User: The target is the CRISPR system Cms protein Csm2 from Phycisphaerae.

Target sequence: MAQMYQNNHRQQPFRGGRSPSLQPPATPSVPVKFYLDAEKTQLNPTLLNVDAEKQADQLHQKINSAQIRRFFGEIKNLSLRLQQGRPWTQIEPLFRMLRSKAAYASGTSKITSEFSTFISENVDRVKDQRDFEAFVLYFEAMLGFAYGKGLVKK

Starting minibinder: MTEKEKDELIFELEQMLSIPKFIELLSEDGEEDYEEVLEEIQKMSPEEILKEIREIMEKYPEDKDILFKKFGTTEEEFIKKAEELLEALSQ

Predicted starting complex, target first:
Amino acid sequence: MAQMYQNNHRQQPFRGGRSPSLQPPATPSVPVKFYLDAEKTQLNPTLLNVDAEKQADQLHQKINSAQIRRFFGEIKNLSLRLQQGRPWTQIEPLFRMLRSKAAYASGTSKITSEFSTFISENVDRVKDQRDFEAFVLYFEAMLGFAYGKGLVKK
Amino acid sequence: MTEKEKDELIFELEQMLSIPKFIELLSEDGEEDYEEVLEEIQKMSPEEILKEIREIMEKYPEDKDILFKKFGTTEEEFIKKAEELLEALSQ
Repeated sequence: MAQMYQNNHRQQPFRGGRSPSLQPPATPSVPVKFYLDAEKTQLNPTLLNVDAEKQADQLHQKINSAQIRRFFGEIKNLSLRLQQGRPWTQIEPLFRMLRSKAAYASGTSKITSEFSTFISENVDRVKDQRDFEAFVLYFEAMLGFAYGKGLVKK
Repeated sequence: MTEKEKDELIFELEQMLSIPKFIELLSEDGEEDYEEVLEEIQKMSPEEILKEIREIMEKYPEDKDILFKKFGTTEEEFIKKAEELLEALSQ
């Protein structure tokens, strides 16, 4: 696992070079495929059910509802801006910043490492506006399962 | 400048406020409806936006330094950009 993390010895500074002991293995998010087809017209039929539920189960600690809502609320706002006519070129940088926001929130203990990894890996999986639209639905479905399973604290 | 260009500058300034606002919301553990917060930001004048940015950043000095590092910028660069947008909107 750590060798596949790779490429570099890399961009994250290993503070004084103690990389294996200072960087616990990241728990990967559920690997998902948003669409079945290259034109991105056929949503993956397991995305909003099996995959979303599996991802919710991976958030094995009760997580703070307010913090989750801030991330989901921000994603929903970006989606709303697209619906109102703002181009993806204006929204994409704001969406990409969620990776940094998740790293900040995790580094200050506001969210779990599992939720931070879910955000950052899915930000990376989204390549274009069509993927973003699917991700919004997926995130919402995943949260629905998390609430239904009592995994979210009030 | 054109109406479209003005709208784009206002949008950029609003999005710049969202970064320190994110720190504030995470730090205060509030129940604020995030949609309501975003609606309030859209009602702010550019001058009010810059004032709010400065106030939040003064309130959370350690958190802002951590966050700006994650974004690959500095407070000085961030504030300079916001001031440039305000100046352009005042033309």

Reply: All structures and binding outcomes here are computed, and none is confirmed by measurement.

User: How does changing the binder's leucine 26 to aspartate and isoleucine 66 to lysine affect the starting design?

Reply: This candidate probably outperforms it. Leu26, in the binder's first helix, rests against the target's Gln67 and Tyr104. Asp26 keeps the Tyr104 contact, forms salt bridges with Arg70 and Lys110, and adds a hydrogen bond to Thr108 and a backbone hydrogen bond with Lys110. In the binder's fourth helix, Lys66 lies against target Tyr104 as isoleucine does. An acid plausibly suits this positively charged patch, though neither change is tested alone. Both carry forward.

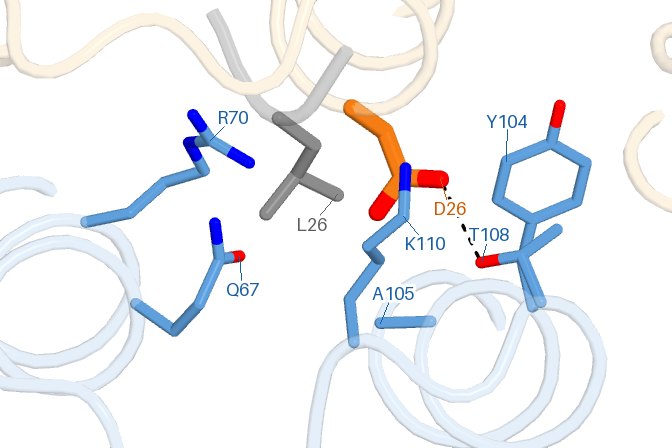
Leucine 26 to aspartate, with the old side chain gray, the new one orange, and target residues including Arg70, Thr108 and Lys110 blue. The close-ups each come from a single predicted structure, whose polar contacts are dashed; the text goes by what most predictions agree on, which may be fewer bonds.

User: How does a candidate with glutamine 15 to glycine bind, compared with the best design so far?

Reply: It is predicted to bind more tightly, and the change stays. Gln15 in the first helix leans on target Leu94, whereas glycine only grazes Leu94 and Met97. Nearby, the binder's Phe11 reaches target Ile91, its Ser18 hydrogen bonds to Lys101, and its Phe22 meets Ala105. Removing the side chain may let the helix settle closer.

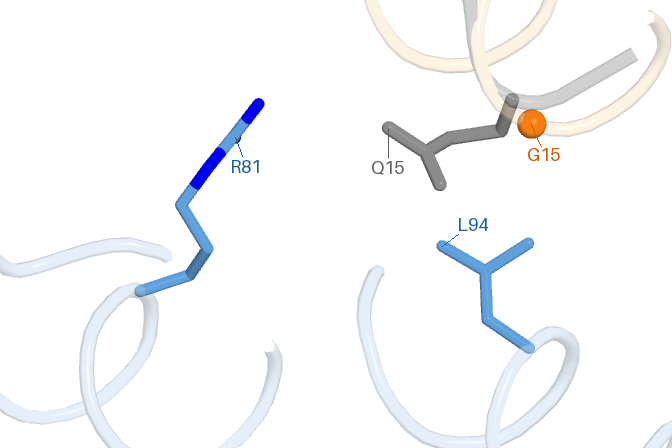
Glutamine 15 to glycine, with target Arg81 and Leu94.

User: Would glutamate 12 to tyrosine be a gain or a loss?

Reply: A large predicted loss, so glutamate stays. Glu12, in the first helix, has no lasting contact with the target, and the tyrosine candidate cannot be placed reliably. The contacts leave this result unexplained.

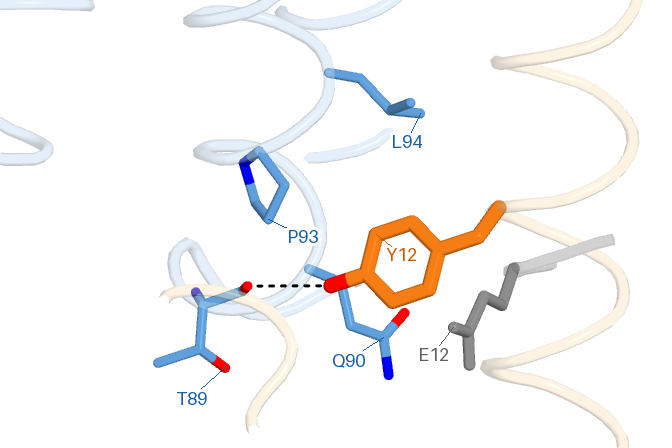
Glutamate 12 to tyrosine, with target Thr89, Gln90, Pro93 and Leu94.

User: True or false: aspartate 63 to proline with phenylalanine 71 to methionine weakens binding.

Reply: False; predicted binding is tighter, and both changes are kept. Both sit in the fourth helix. Position 63 only brushes target Tyr104 with either residue. The binder's Phe71 contacts target Met97 and Ser100, while Met71 keeps just Met97. Binder Leu67 picks up Ser100 and binder Gln42 hydrogen bonds to Arg81, although the salt bridge from binder Glu14 to Arg81 goes, as do the recent Ser18 and Phe22 gains. Flexible methionine may ease the fit, but its share cannot be separated from proline's.

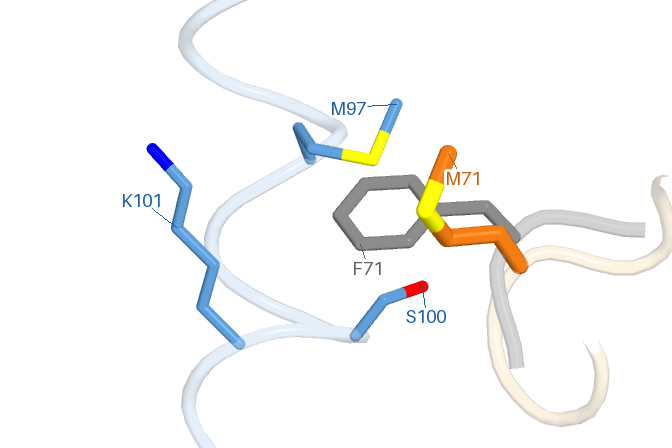
Phenylalanine 71 to methionine, with target Met97, Ser100 and Lys101.

User: How does proline 63 to valine compare with the best design so far?

Reply: It probably underperforms, so proline remains. Valine loses even the faint touch on target Tyr104, and the binder shifts. Its Glu14 regains the salt bridge with Arg81, but its Glu8, Tyr34 and Gln42 lose contacts with target Gln90, Glu74 and Arg81, respectively. Proline's rigid backbone may help position the fourth helix.

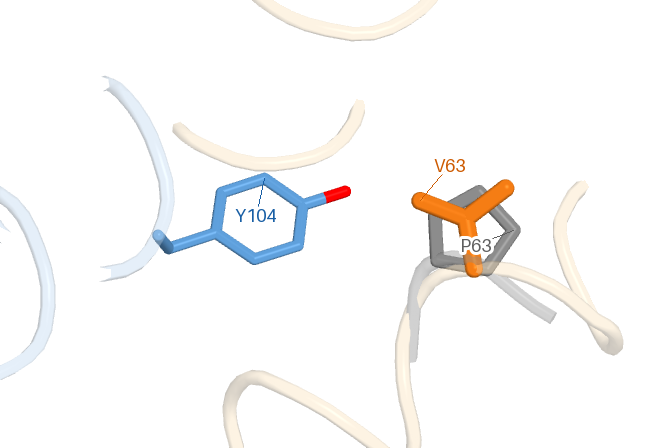
Proline 63 to valine, with target Tyr104.

User: Describe binding with aspartate 26 to phenylalanine and lysine 70 to glutamate.

Reply: It is expected to be weaker, and neither change is kept. Phe26 spreads over the target's Gln67, Arg70, Phe71, Ala105 and Lys110, but gives up aspartate's salt bridge to Lys110 and hydrogen bond to Thr108. In the fourth helix, Glu70 stays by target Ser100 and Ala103 while losing lysine's contact with Tyr104. Broader packing may not repay the lost polar bonds, though either change could be responsible.

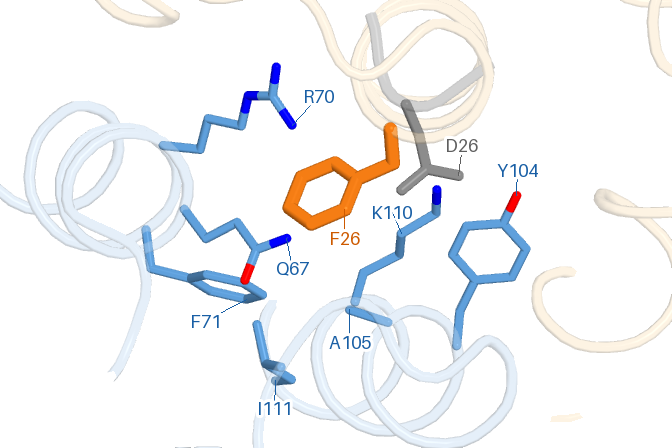
Aspartate 26 to phenylalanine, with target residues including Gln67, Arg70, Phe71 and Lys110.

User: Is phenylalanine 22 to glutamine a gain or a loss?

Reply: A computed loss, so phenylalanine stays. From the first helix, Phe22 nestles among the target's Arg70, Phe71, Lys101 and Tyr104; glutamine retains only Lys101. Binder Asp26 also trades its Thr108 hydrogen bond and Lys110 salt bridge for a bridge to Arg70. This site, lined by aromatic rings and the long stems of basic side chains, seems better filled by a nonpolar ring than by an amide.

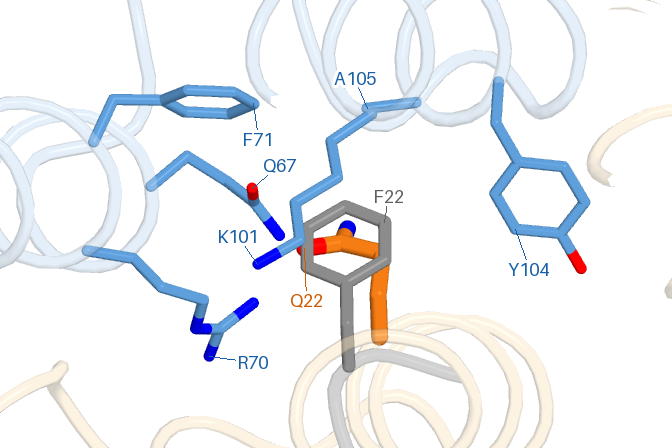
Phenylalanine 22 to glutamine, with target residues including Arg70, Phe71, Lys101 and Tyr104.

User: True or false: the threonine 73 to isoleucine candidate binds less tightly than the best design so far.

Reply: False; it is modelled to bind more tightly, and isoleucine carries forward. This binder loop position makes no persistent target contact with either residue, so the contacts offer no reason for the gain.

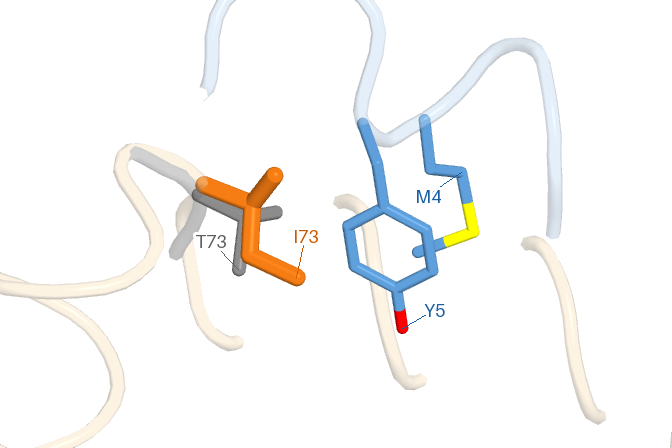
Threonine 73 to isoleucine, with the old binder laid onto the new pose, and target Met4 and Tyr5.

User: What is the effect of isoleucine 19 to threonine together with phenylalanine 22 to leucine?

Reply: The candidate probably falls far short of the best design so far, and is set aside. Ile19 in the first helix sits against target Met97, which threonine hardly reaches. Leu22 holds target Lys101 and Tyr104 but misses Arg70 and Phe71. Both changes shrink the helix's nonpolar face, a plausible cost despite some new polar contacts elsewhere.

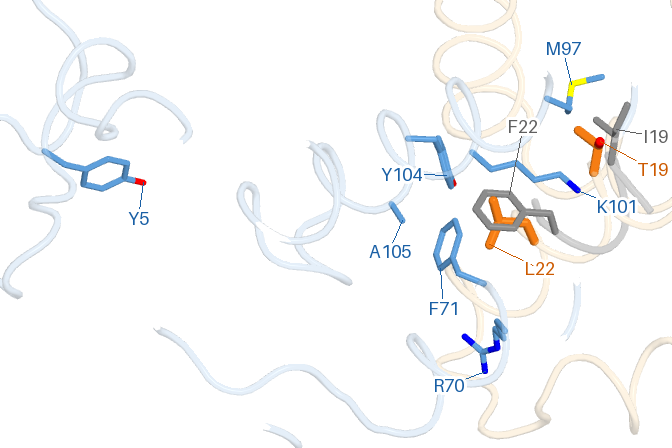
Phenylalanine 22 to leucine and isoleucine 19 to threonine, with target residues including Phe71, Met97, Lys101 and Tyr104.

User: How does the candidate with proline 20 to methionine bind?

Reply: More tightly, by prediction, so it becomes the best design so far. Neither residue steadily touches the target, but binder Ile23 now meets target Tyr104. Proline within a helix interrupts backbone hydrogen bonding, so replacing it may make the first helix more regular.

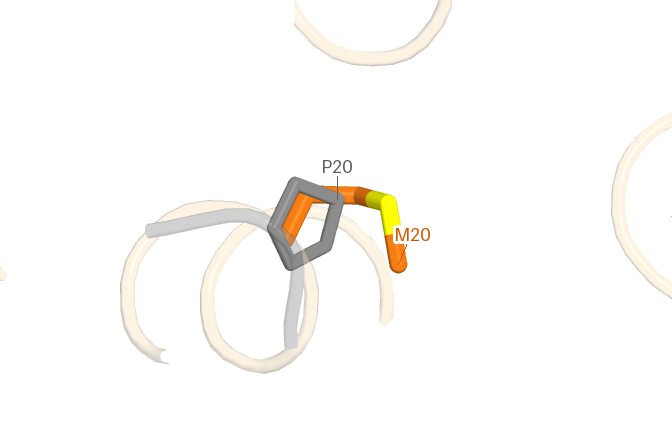
Proline 20 to methionine, with no target residue close enough to be drawn.

User: Would aspartate 33 to asparagine plus leucine 67 to lysine help or hurt?

Reply: The pair is predicted to hurt greatly, and is dropped. Asp33, in a binder loop, forms a salt bridge with target Arg69, while Leu67 in the fourth helix presses on target Ser100 and Tyr104. Neither replacement holds a stable contact, and the binder adopts a different pose. Losing a charge pair, putting a charge at a packed position, or both could explain it.

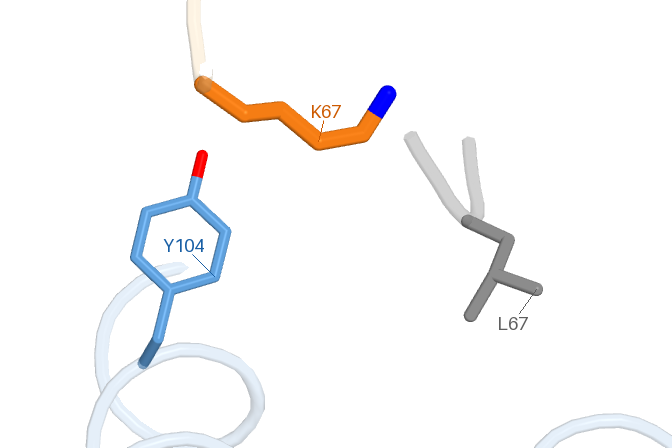
Leucine 67 to lysine, with the old binder laid onto the new pose, and target Tyr104.

User: True or false: aspartate 7 to leucine with glutamate 31 to leucine loosens binding.

Reply: True, predicted binding is much weaker, and neither is adopted. Asp7 in the first helix pairs with the charge of target Arg86; leucine manages only a backbone hydrogen bond. In the loop, Glu31 skims target Ala66 and Arg70, and Leu31 skims only Ala66. The binder's Leu25 and Glu32 also lose contacts with Arg70. The missing Arg86 salt bridge is a reasonable suspect, but is not isolated here.

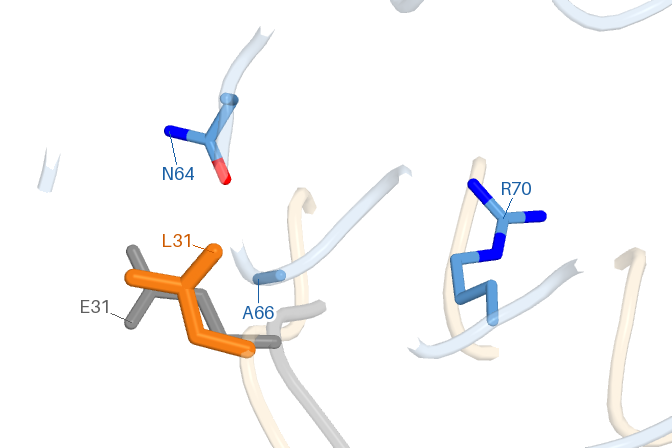
Glutamate 31 to leucine, with target Asn64, Ala66 and Arg70.

User: Evaluate isoleucine 19 to valine with glutamate 31 to serine.

Reply: It probably matches the best design so far, which stays unchanged. Valine preserves the nonpolar contact with target Met97, and serine, like glutamate, sits at the fringe, lightly touching target Ala66, Arg69 and Arg70. Both seem tolerated because they disturb little.

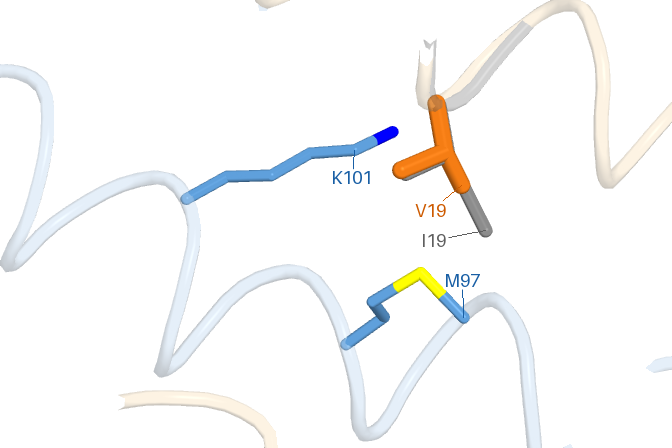
Isoleucine 19 to valine, with target Met97 and Lys101.

User: Describe binding after changing phenylalanine 22 to tyrosine.

Reply: It is computed to be far weaker, so the change is discarded. Tyr22 keeps target Lys101 and Tyr104 but loses Arg70 and Phe71. The binder's Ile23, Leu25 and Asp26 lose packing as well. The only addition is a hydroxyl, which suggests that the site lacks room or a bonding partner for it.

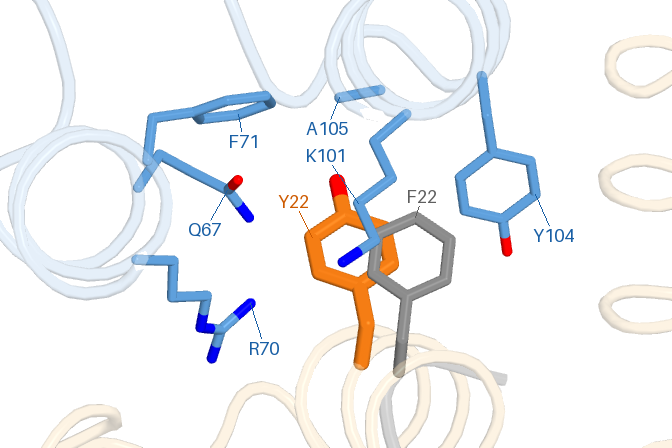
Phenylalanine 22 to tyrosine, with target residues including Arg70, Phe71, Lys101 and Tyr104.

User: Gain or loss: phenylalanine 22 to methionine with aspartate 33 to glutamate?

Reply: A large expected loss, and neither carries forward. Met22 also touches target Lys101 and Tyr104 without reaching Arg70 or Phe71. Glu33 keeps the salt bridge to target Arg69 but not the close packing, and binder Asp26 loses its bridge to Lys110. Being nonpolar may not suffice at position 22, although the longer acid could contribute.

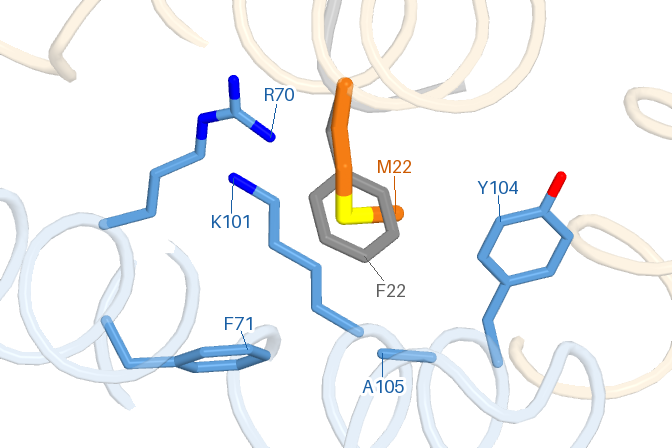
Phenylalanine 22 to methionine, with target Arg70, Phe71, Lys101, Tyr104 and Ala105.

User: True or false: phenylalanine 22 to arginine with glutamine 42 to asparagine reduces binding.

Reply: True, by a wide predicted margin, so both are rejected. Beforehand, Phe22 fills its site, while Gln42 in the second helix only just reaches target Arg81. The candidate has no dependable pose, so its contacts are unknown. Arginine might be repelled by target Arg70 and Lys101.

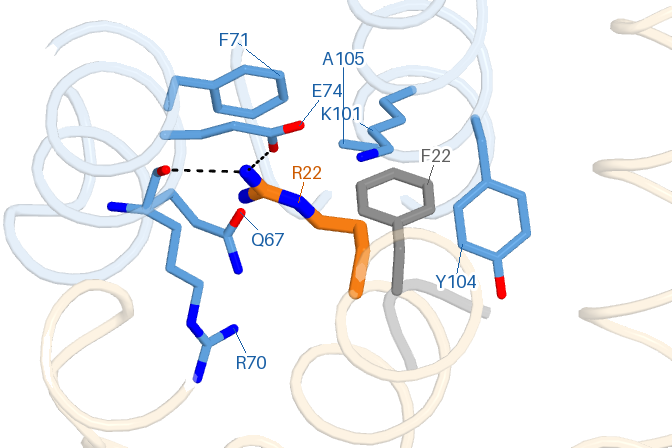
Phenylalanine 22 to arginine, with target residues including Arg70, Phe71, Glu74 and Lys101.

User: How does phenylalanine 22 to histidine with glycine 30 to alanine fare?

Reply: It probably does far worse than the best design so far, and is not kept. Gly30 in the binder's loop makes a backbone hydrogen bond with target Arg70, which Phe22 also touches. No trustworthy pose emerges after the changes. Histidine's ring is smaller and more polar, and alanine could restrict the loop, but both explanations are conjecture.

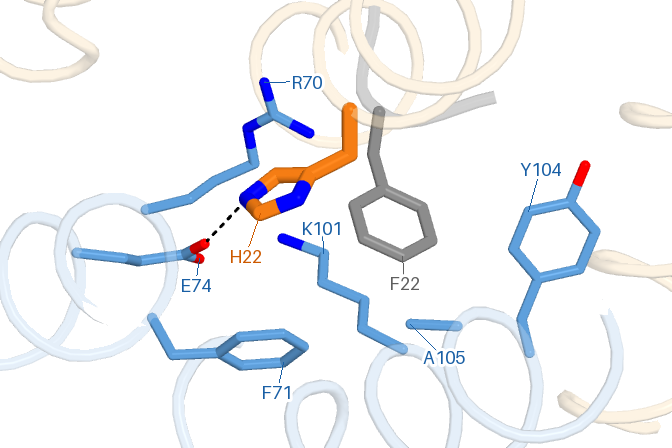
Phenylalanine 22 to histidine, with target residues including Arg70, Phe71, Lys101 and Tyr104.

User: Which design is best overall?

Reply: It is the one combining glutamine 15 to glycine, proline 20 to methionine, leucine 26 to aspartate, aspartate 63 to proline, isoleucine 66 to lysine, phenylalanine 71 to methionine and threonine 73 to isoleucine. It is predicted to bind far better than the start, with a confidently modelled interface.

Its sequence: MTEKEKDELIFELEGMLSIMKFIELDSEDGEEDYEEVLEEIQKMSPEEILKEIREIMEKYPEPKDKLFKKMGITEEEFIKKAEELLEALSQ

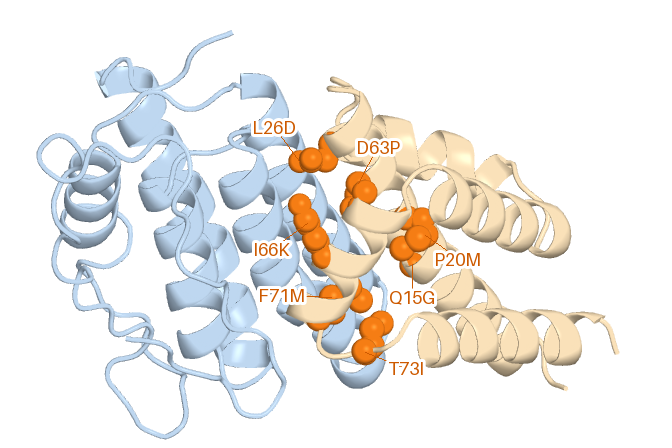
The final complex, with the target pale blue, the binder pale orange, and side chains that differ from the start as orange spheres.

User: What does this target want from a binder?

Reply: The predictions favor phenylalanine at binder position 22, against target Arg70, Phe71, Lys101 and Tyr104. Every candidate replacing it fares worse, though only glutamine and tyrosine are tried alone. They also favor acids facing the target's basic residues: Asp7 at Arg86, Asp26 at Lys110 and Asp33 at Arg69. Nonpolar side chains seem to suit position 19, against target Met97, and position 67, against Ser100 and Tyr104. The evidence for these acids and nonpolar residues comes from paired changes. Binder Phe11, near target Leu94, and Tyr34, near Glu74, also pack broadly but are never varied.

At the margins, the predictions prefer glycine to glutamine at 15, methionine to proline at 20, proline to valine at 63 and isoleucine to threonine at 73. They argue against tyrosine at 12, lysine at 67, neutralizing the paired acids, and even a conservative substitute for Phe22.